# Refining a nanobody against a Sphaerochaeta DUF3788 protein

The target is a Sphaerochaeta protein containing DUF3788, a domain of unknown function, and the sequence used here may be only part of it.

Target sequence: MWHLMFSEDQAPSLNQMSEFVGSERKRWDHLNEYLQGTYHVTPSIEYSSCSAQPGWNVKYRKGGKSLCTLYPLKDSFIALVVVGPKNDEQVAFEMEAGLFSSSVSNTFAKAKPMSMGRWLMIEAVDDDVLEDIKHLISIRLAS

The binder is a nanobody, with residues numbered sequentially along its chain rather than by an antibody scheme.

Starting nanobody: EVQLVESGGGVVQPGGSLRLSCVASRIDVSLHSMAWYRQTPGNQRDWLATIIRNGKAAYADSVKGRFTVSRDNAKNTVYLQMNSLRPEDTALYYCRDFDNNYWGQGTLVTVSS

Backbone model:
């Protein structure tokens, strides 16, 4: 769907992505503005030919680390956040203590721990999940 | 590089209250998971409370309802309000930046008549 609207030679603007995100536009815009304002980073609009998440996405990096990748969906979006091996114990502890929403905690529990960390694909369905995404990004950056 | 300085410890009678402070430098406490622990001689440090980026807090069962963690972002300070203190609360209390795994030096709380 999204990948059919913009070919690899035809990069969208953030505003065009926001329009496609539709009913979740408010959360999309807020997260993008939050990352830029809080971490002083600029979005990188990048194309993926990967069949799982094809098309243009938004990537944020700081200090050589990926903070997140944002994938526009119709009336939604997905944030990819990595929980690094150094942070895995902290995130597990905070989830057991009830400091994350149950949907994000469940996503974490299902993600396989790999040598580079856990890759969390989080659909931004409400404000609590959005705050969880922000928290995971802050943990990613602290170490 | 991270510096955490706890204060507010002292001697208090059972049933009394104390407010501990943890002033941080070189981090923004509003962006980190900040925690309080305590330690008695010969024992491991026990987790008491955590406050995370969005202000949510969690507590160990032993202190739930008596202790409250909070922060003042303008002062870059985390607090532990301790009410209804008991002799078993006597310990060295530590502030921790969980994100960086850094500990303060501790502040002593003694609860005795």
């Amino acid at each position: 769907m999204w990948h059919l609207m913009f070919s690899e030679d035809q990069a969208p603007s953030l505003n065009q992505m926001s329009e496609f995100v539709g009913s979740e536009r408010k959360r999309w815009d807020h997260l993008n503005e939050y990352l830029q304002g809080t971490y002083h980073v600029t979005p990188s609009i990048e194309y993926s030919s990967c069949s799982a998440q094809p098309g243009w996405n938004v990537k944020y990096r700081k200090g050589g680390k990926s903070l997140c990748t944002l994938y526009p969906l119709k009336d939604s979006f997905i944030a990819l956040v990595v929980v690094g091996p150094k942070n895995d114990e902290q995130v597990a502890f905070e989830m057991e203590a009830g400091l994350f929403s149950s949907s994000v905690s469940n996503t974490f529990a299902k993600a396989k721990p790999m040598s580079m960390g856990r890759w969390l694909m989080i659909e931004a369905v409400d404000d609590d999940v959005l705050e969880d995404i922000k928290h995971l990004i802050s943990i990613r950056l602290a170490s | 590089e991270v510096q955490l300085v706890e204060s507010g410890g002292g001697v208090v009678q059972p049933g009394g209250s104390l407010r501990l402070s943890c002033v941080a430098s070189r981090i923004d406490v509003s962006l980190h998971s900040m925690a309080w622990y305590r330690q008695t001689p010969g024992n491991q440090r026990d987790w008491l409370a955590t406050i995370i980026r969005n202000g949510k807090a969690a507590y160990a069962d032993s202190v739930k309802g008596r202790f409250t963690v909070s922060r003042d972002n303008a002062k870059n300070t985390v607090y532990l309000q301790m009410n209804s203190l008991r002799p078993e609360d006597t310990a060295l209390y530590y502030c921790r930046d969980f994100d960086n795994n850094y500990w303060g030096q501790g502040t002593l709380v003694t609860v005795s008549s």

The site on the target is mostly helical, taking in Tyr34 to Tyr39, Asn87 to Ala97 and Glu131 to Ala142, along with Gly98 and Leu99 in a loop. Every structure and binding effect here is a model's presumably reasonable guess, not a measurement. Each round is compared with the incumbent, the best design so far.

## The surface around the target's Gln90 and His135

Round one puts arginine in place of the binder's Ser33, a CDR1 residue that hydrogen bonds to the target's Gln90, Glu94 and His135. As a result, predicted affinity decreases sharply. The model cannot place this variant reliably, but arginine is probably too long for the space serine fills.

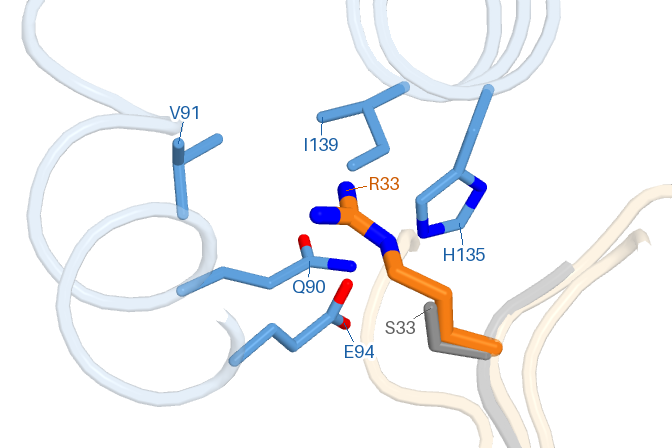
Arginine in place of Ser33, overlaid on the earlier pose near the target's Gln90, Glu94 and His135, with the old side chain gray, the new one orange and target residues blue. Dashes in these pictures mark polar contacts in a single prediction; the text counts only contacts that most of the models share.

Round two combines threonine in place of Ser33 with methionine in place of CDR2's Ala58, which rests against the target's Ala97 and Leu99. The variant's predicted engagement fades badly. No dependable pose emerges, and since both swaps add bulk, either could be responsible.

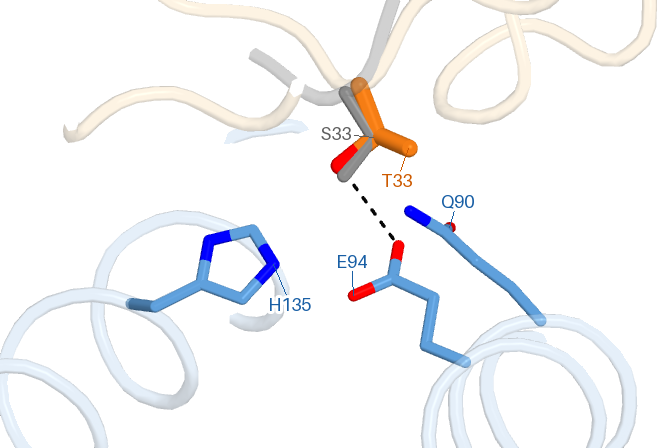
Threonine in place of Ser33, with the target's Gln90, Glu94 and His135.

Round three pairs valine in place of CDR2's Ile52 with lysine in place of CDR3's Phe98. The isoleucine lies against the target's Leu99 and His135, the phenylalanine against its Gln90 and Phe93. With these swaps, modelled affinity falls steeply. The pose is again uncertain, and the cause could be the smaller side chain, the new charge or both.

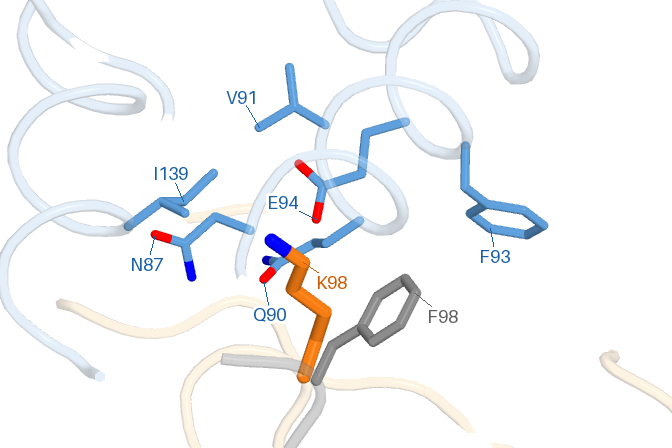
Lysine in place of Phe98, overlaid on the earlier pose near the target's Gln90, Phe93 and Glu94.

## Along CDR2 and CDR1

Round four tries threonine in place of the binder's Ala57, which only grazes the target's Leu99. The predicted grip is no tighter or looser than before, and the incumbent stays. Threonine makes equally little contact, which suggests a peripheral position.

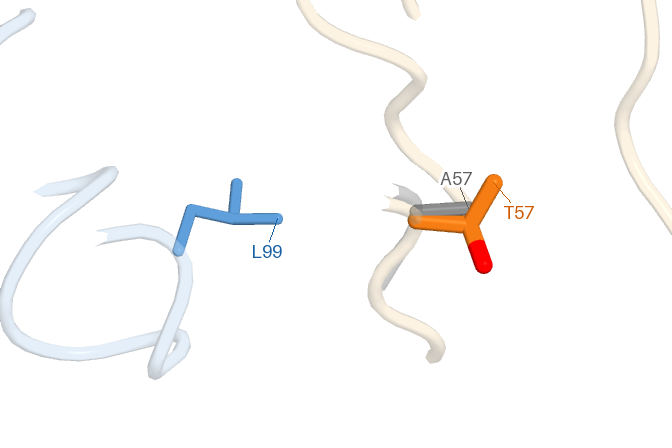
Threonine in place of Ala57, with the target's Leu99.

Round five puts glycine in place of Ala58, removing the methyl group beside the target's Ala97 and Leu99. Computed affinity decreases. Glycine hardly reaches either residue, and although the binder's Trp47 now meets Ala97, its Leu31 loses a backbone hydrogen bond to the target's Ser138. The methyl probably fills a small nonpolar space, and glycine may also loosen the backbone.

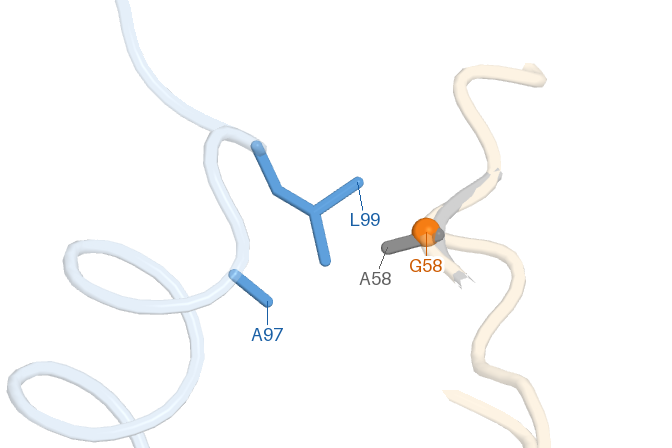
Glycine in place of Ala58, with the target's Ala97 and Leu99.

Round six tests valine in place of Leu31, the CDR1 residue bonded to the target's Ser138. Predicted engagement remains steady, and the swap is not kept. Valine merely brushes Ser138, so that bond appears dispensable.

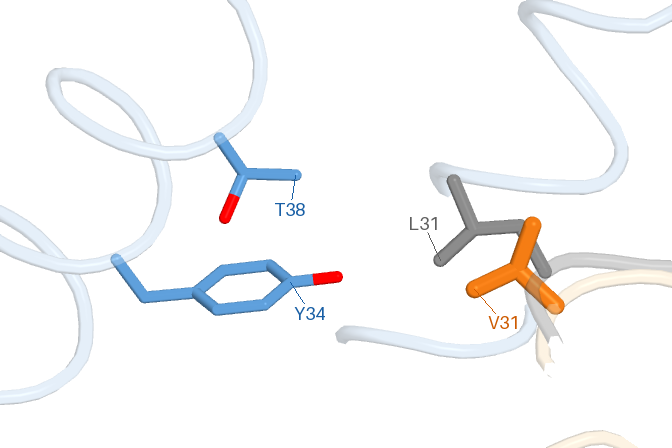
Valine in place of Leu31, with the target's Tyr34 and Thr38.

## CDR3 and the neighbouring Ser33

Round seven puts methionine in place of the binder's Phe98, whose ring lies against the target's Gln90 and Phe93. With methionine, predicted affinity rises, and this variant becomes the incumbent. Methionine keeps only the Gln90 contact, and the binder's Ser33 loses its bond to that residue. However, the binder's Asp99 gains a backbone hydrogen bond to the target's Asn87 and settles against Ile139. A flexible, uncharged side chain may let CDR3 seat better.

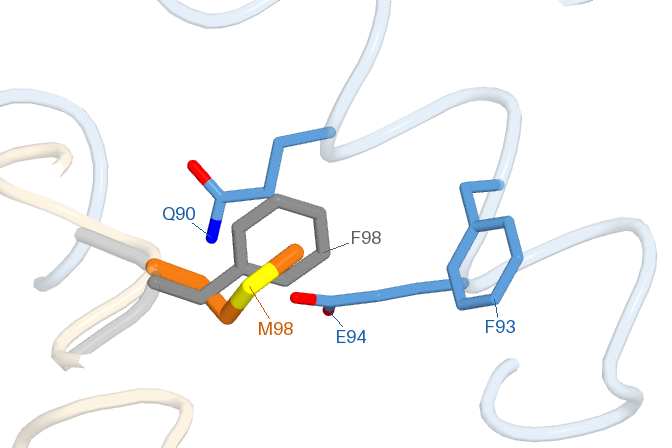
Methionine in place of Phe98, with the target's Gln90, Phe93 and Glu94.

Round eight tries asparagine in place of Asp99. The aspartate bonds to the target's Asn87 and Gln90, touches Ile139 and Ala142, and sits near the negatively charged Glu94. The modelled grip is tighter than before, making this the new incumbent. Asparagine preserves the bonds and packing without the charge, which probably relieves repulsion. The binder's Ser33 also regains its bond to Gln90, and its Leu31 meets the target's Thr38.

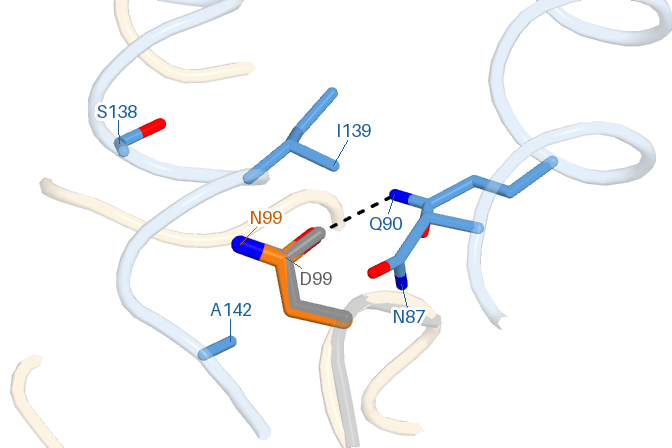
Asparagine in place of Asp99, with the target's Asn87, Gln90, Ile139 and Ala142.

Round nine returns to threonine in place of Ser33, this time alone, with serine bonded to the target's Gln90, Glu94 and His135. As a result, predicted affinity decreases. Threonine bonds only to Glu94, and the binder's Asn99 loses its link to Asn87, though its Met98 now reaches Phe93. Even an extra methyl seems to crowd this polar spot.

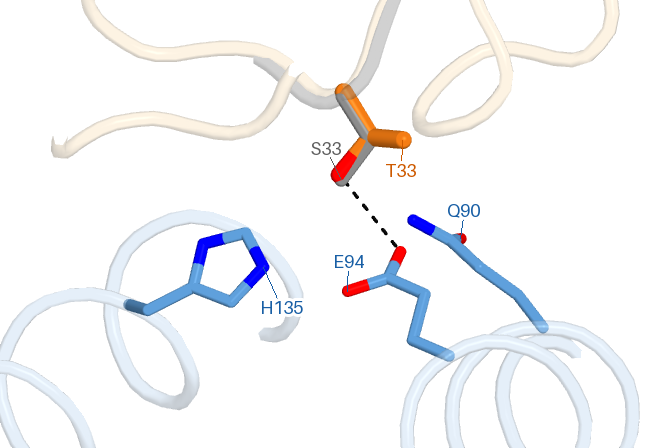
Threonine in place of Ser33, with the target's Gln90, Glu94 and His135.

Round ten puts glutamine in place of the binder's Asn100, which scarcely reaches the target's Ala142. Engagement likely remains steady in the model, so the incumbent stands. The longer side chain does rest against Ala142, but that contact apparently adds little.

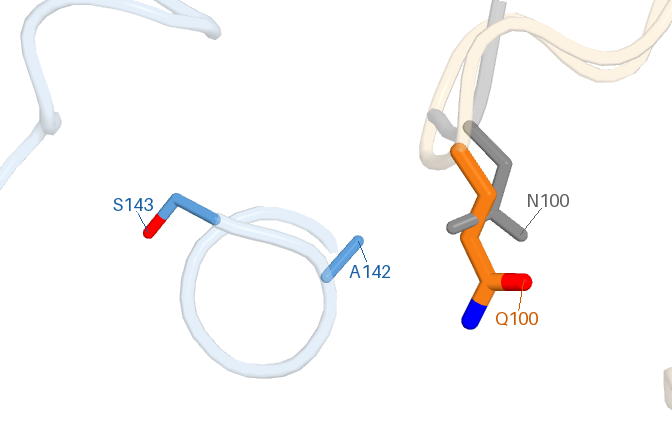
Glutamine in place of Asn100, with the target's Ala142 and Ser143.

Round eleven tests serine in place of Asn99, which bonds to the target's Asn87 and Gln90 and lies against Ile139 and Ala142. With serine, computed affinity stays about where it was, and asparagine is retained. Serine gives up those bonds and most of the packing. New contacts may compensate, as the binder's His32 meets Ala142 and its Met98 meets Phe93.

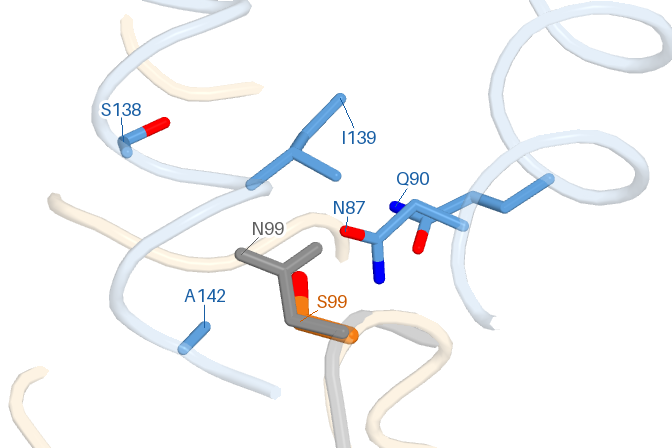
Serine in place of Asn99, with the target's Asn87, Gln90, Ile139 and Ala142.

## CDR2, from the target's Leu99 to its Lys134

Round twelve tries tryptophan in place of the binder's Ala57, still only grazing the target's Leu99. The predicted grip is no tighter or looser, and alanine stays. Even this large ring makes almost no contact, so it probably points away from the target.

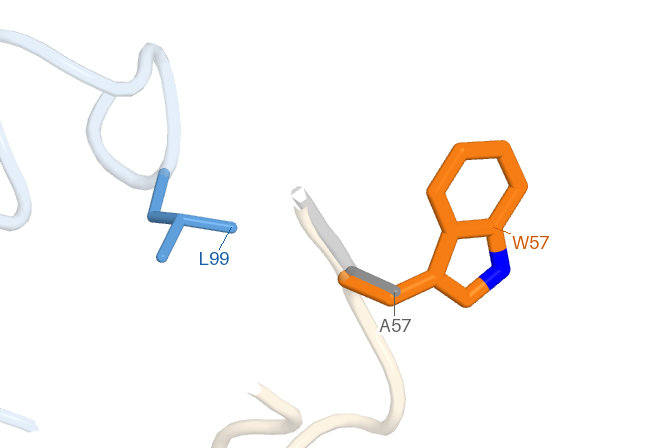
Tryptophan in place of Ala57, with the target's Leu99.

Round thirteen puts isoleucine in place of the binder's Thr50, which also touches the target's Leu99. Modelled affinity holds, leaving the incumbent unchanged. Isoleucine lies against Phe93 and Glu94 instead, while the binder's Arg53 leans on the target's Tyr34. The exchange of contacts seems roughly even.

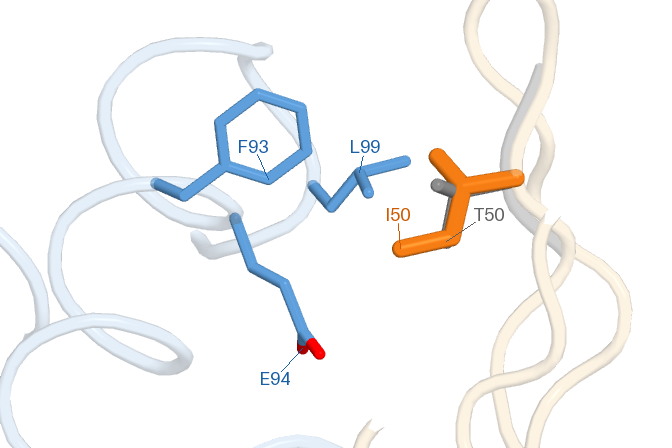
Isoleucine in place of Thr50, with the target's Phe93, Glu94 and Leu99.

Round fourteen combines isoleucine in place of Arg53 with glutamine in place of Asn100. The arginine forms a salt bridge with the target's Glu131 and lies against His135 and the similarly charged Lys134, while the asparagine just skims Ala142. Predicted engagement intensifies, and both swaps enter the incumbent.

Ile53 gives up the salt bridge but packs against Lys134, His135 and Ser138. Gln100 rests on Ala142 and bonds to its backbone. The binder's Lys56 gains a bond to the backbone of the target's Gly98, while Ser33 loses its bond to Gln90. Glutamine alone made no clear difference in round ten, so isoleucine appears decisive, perhaps with glutamine's help. Nonpolar packing without repulsion from Lys134 may be worth more than the salt bridge.

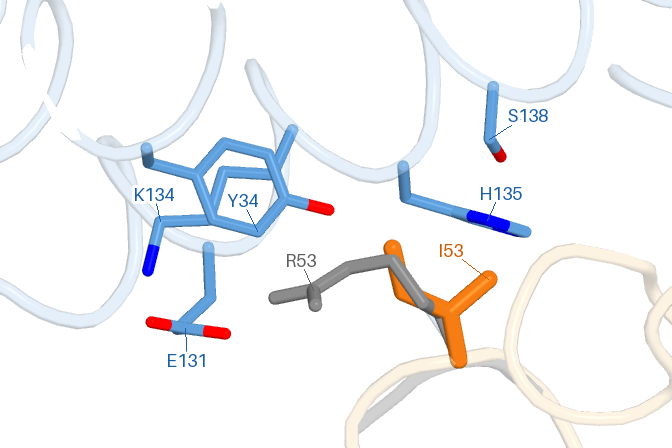
Isoleucine in place of Arg53, with the target's Glu131, Lys134, His135 and Ser138.

Round fifteen tests proline in place of the binder's Ala58, seated against the target's Ala97 and Leu99. With proline, predicted affinity falls. Those contacts survive, but the binder's Thr50 leaves Leu99, Lys56 loses its bond to Gly98, and Ser33 trades its His135 bond for one to Gln90. The rigid ring probably shifts CDR2.

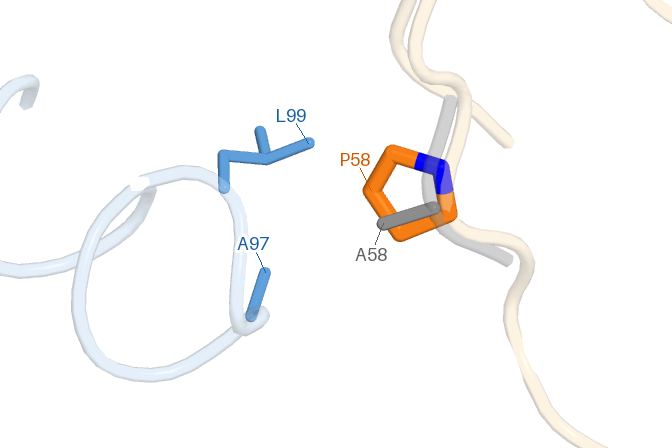
Proline in place of Ala58, with the target's Ala97 and Leu99.

## CDR3 beside the target's Ile139

Round sixteen puts isoleucine in place of the binder's Asn99, which bonds to the target's Asn87 and Gln90 and touches Ile139 and Ala142. The modelled grip is far looser than before. Isoleucine packs against Ile139, Ala142 and Ser143 but makes neither bond. The binder's Lys56 also loses its Gly98 bond, and Gln100 no longer packs against Ala142. Serine lost the Asn87 and Gln90 bonds without penalty, so the likelier problem is a branched, nonpolar group among polar neighbours.

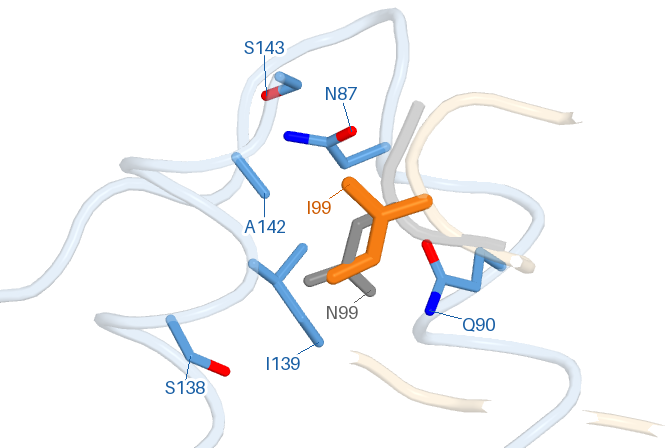
Isoleucine in place of Asn99, with the target's Asn87, Gln90, Ile139, Ala142 and Ser143.

## What this target wants from a binder

The best design is the incumbent from round fourteen, carrying Ile53, Met98, Asn99 and Gln100. Its interface is modelled with confidence, and its predicted binding is far stronger than that of the starting nanobody.

Final nanobody: EVQLVESGGGVVQPGGSLRLSCVASRIDVSLHSMAWYRQTPGNQRDWLATIIINGKAAYADSVKGRFTVSRDNAKNTVYLQMNSLRPEDTALYYCRDMNQNYWGQGTLVTVSS

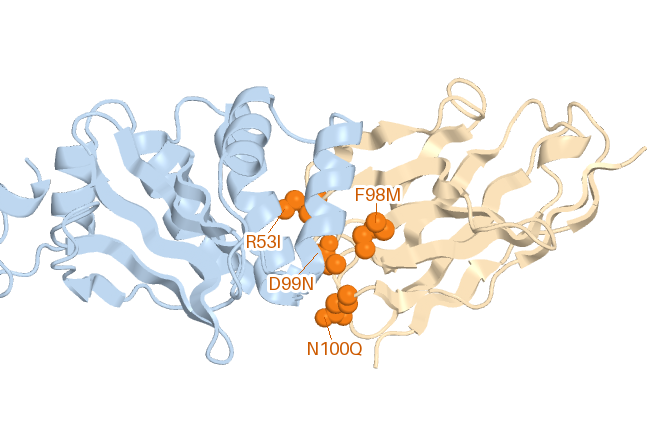
The final complex, with the target pale blue, the binder pale orange and side chains that differ from the start as orange spheres.

The predictions favor serine at binder position 33, bonding to the target's Glu94 and His135, and alanine at 58, against its Ala97 and Leu99. They favor nonpolar isoleucine at 53 beside the target's Lys134, here paired with glutamine at 100. In CDR3, they prefer flexible methionine at 98 and a small, neutral, polar residue at 99, either asparagine or serine.

The binder's Trp47 and Ile52 supply packing against the target's Phe93 and Leu99 respectively, though neither is varied alone. Binder positions 31, 50 and 57 tolerate the swaps tried without a clear gain.

The predictions argue against anything larger than serine at 33, glycine or proline at 58, and a negative charge or a branched nonpolar side chain at 99.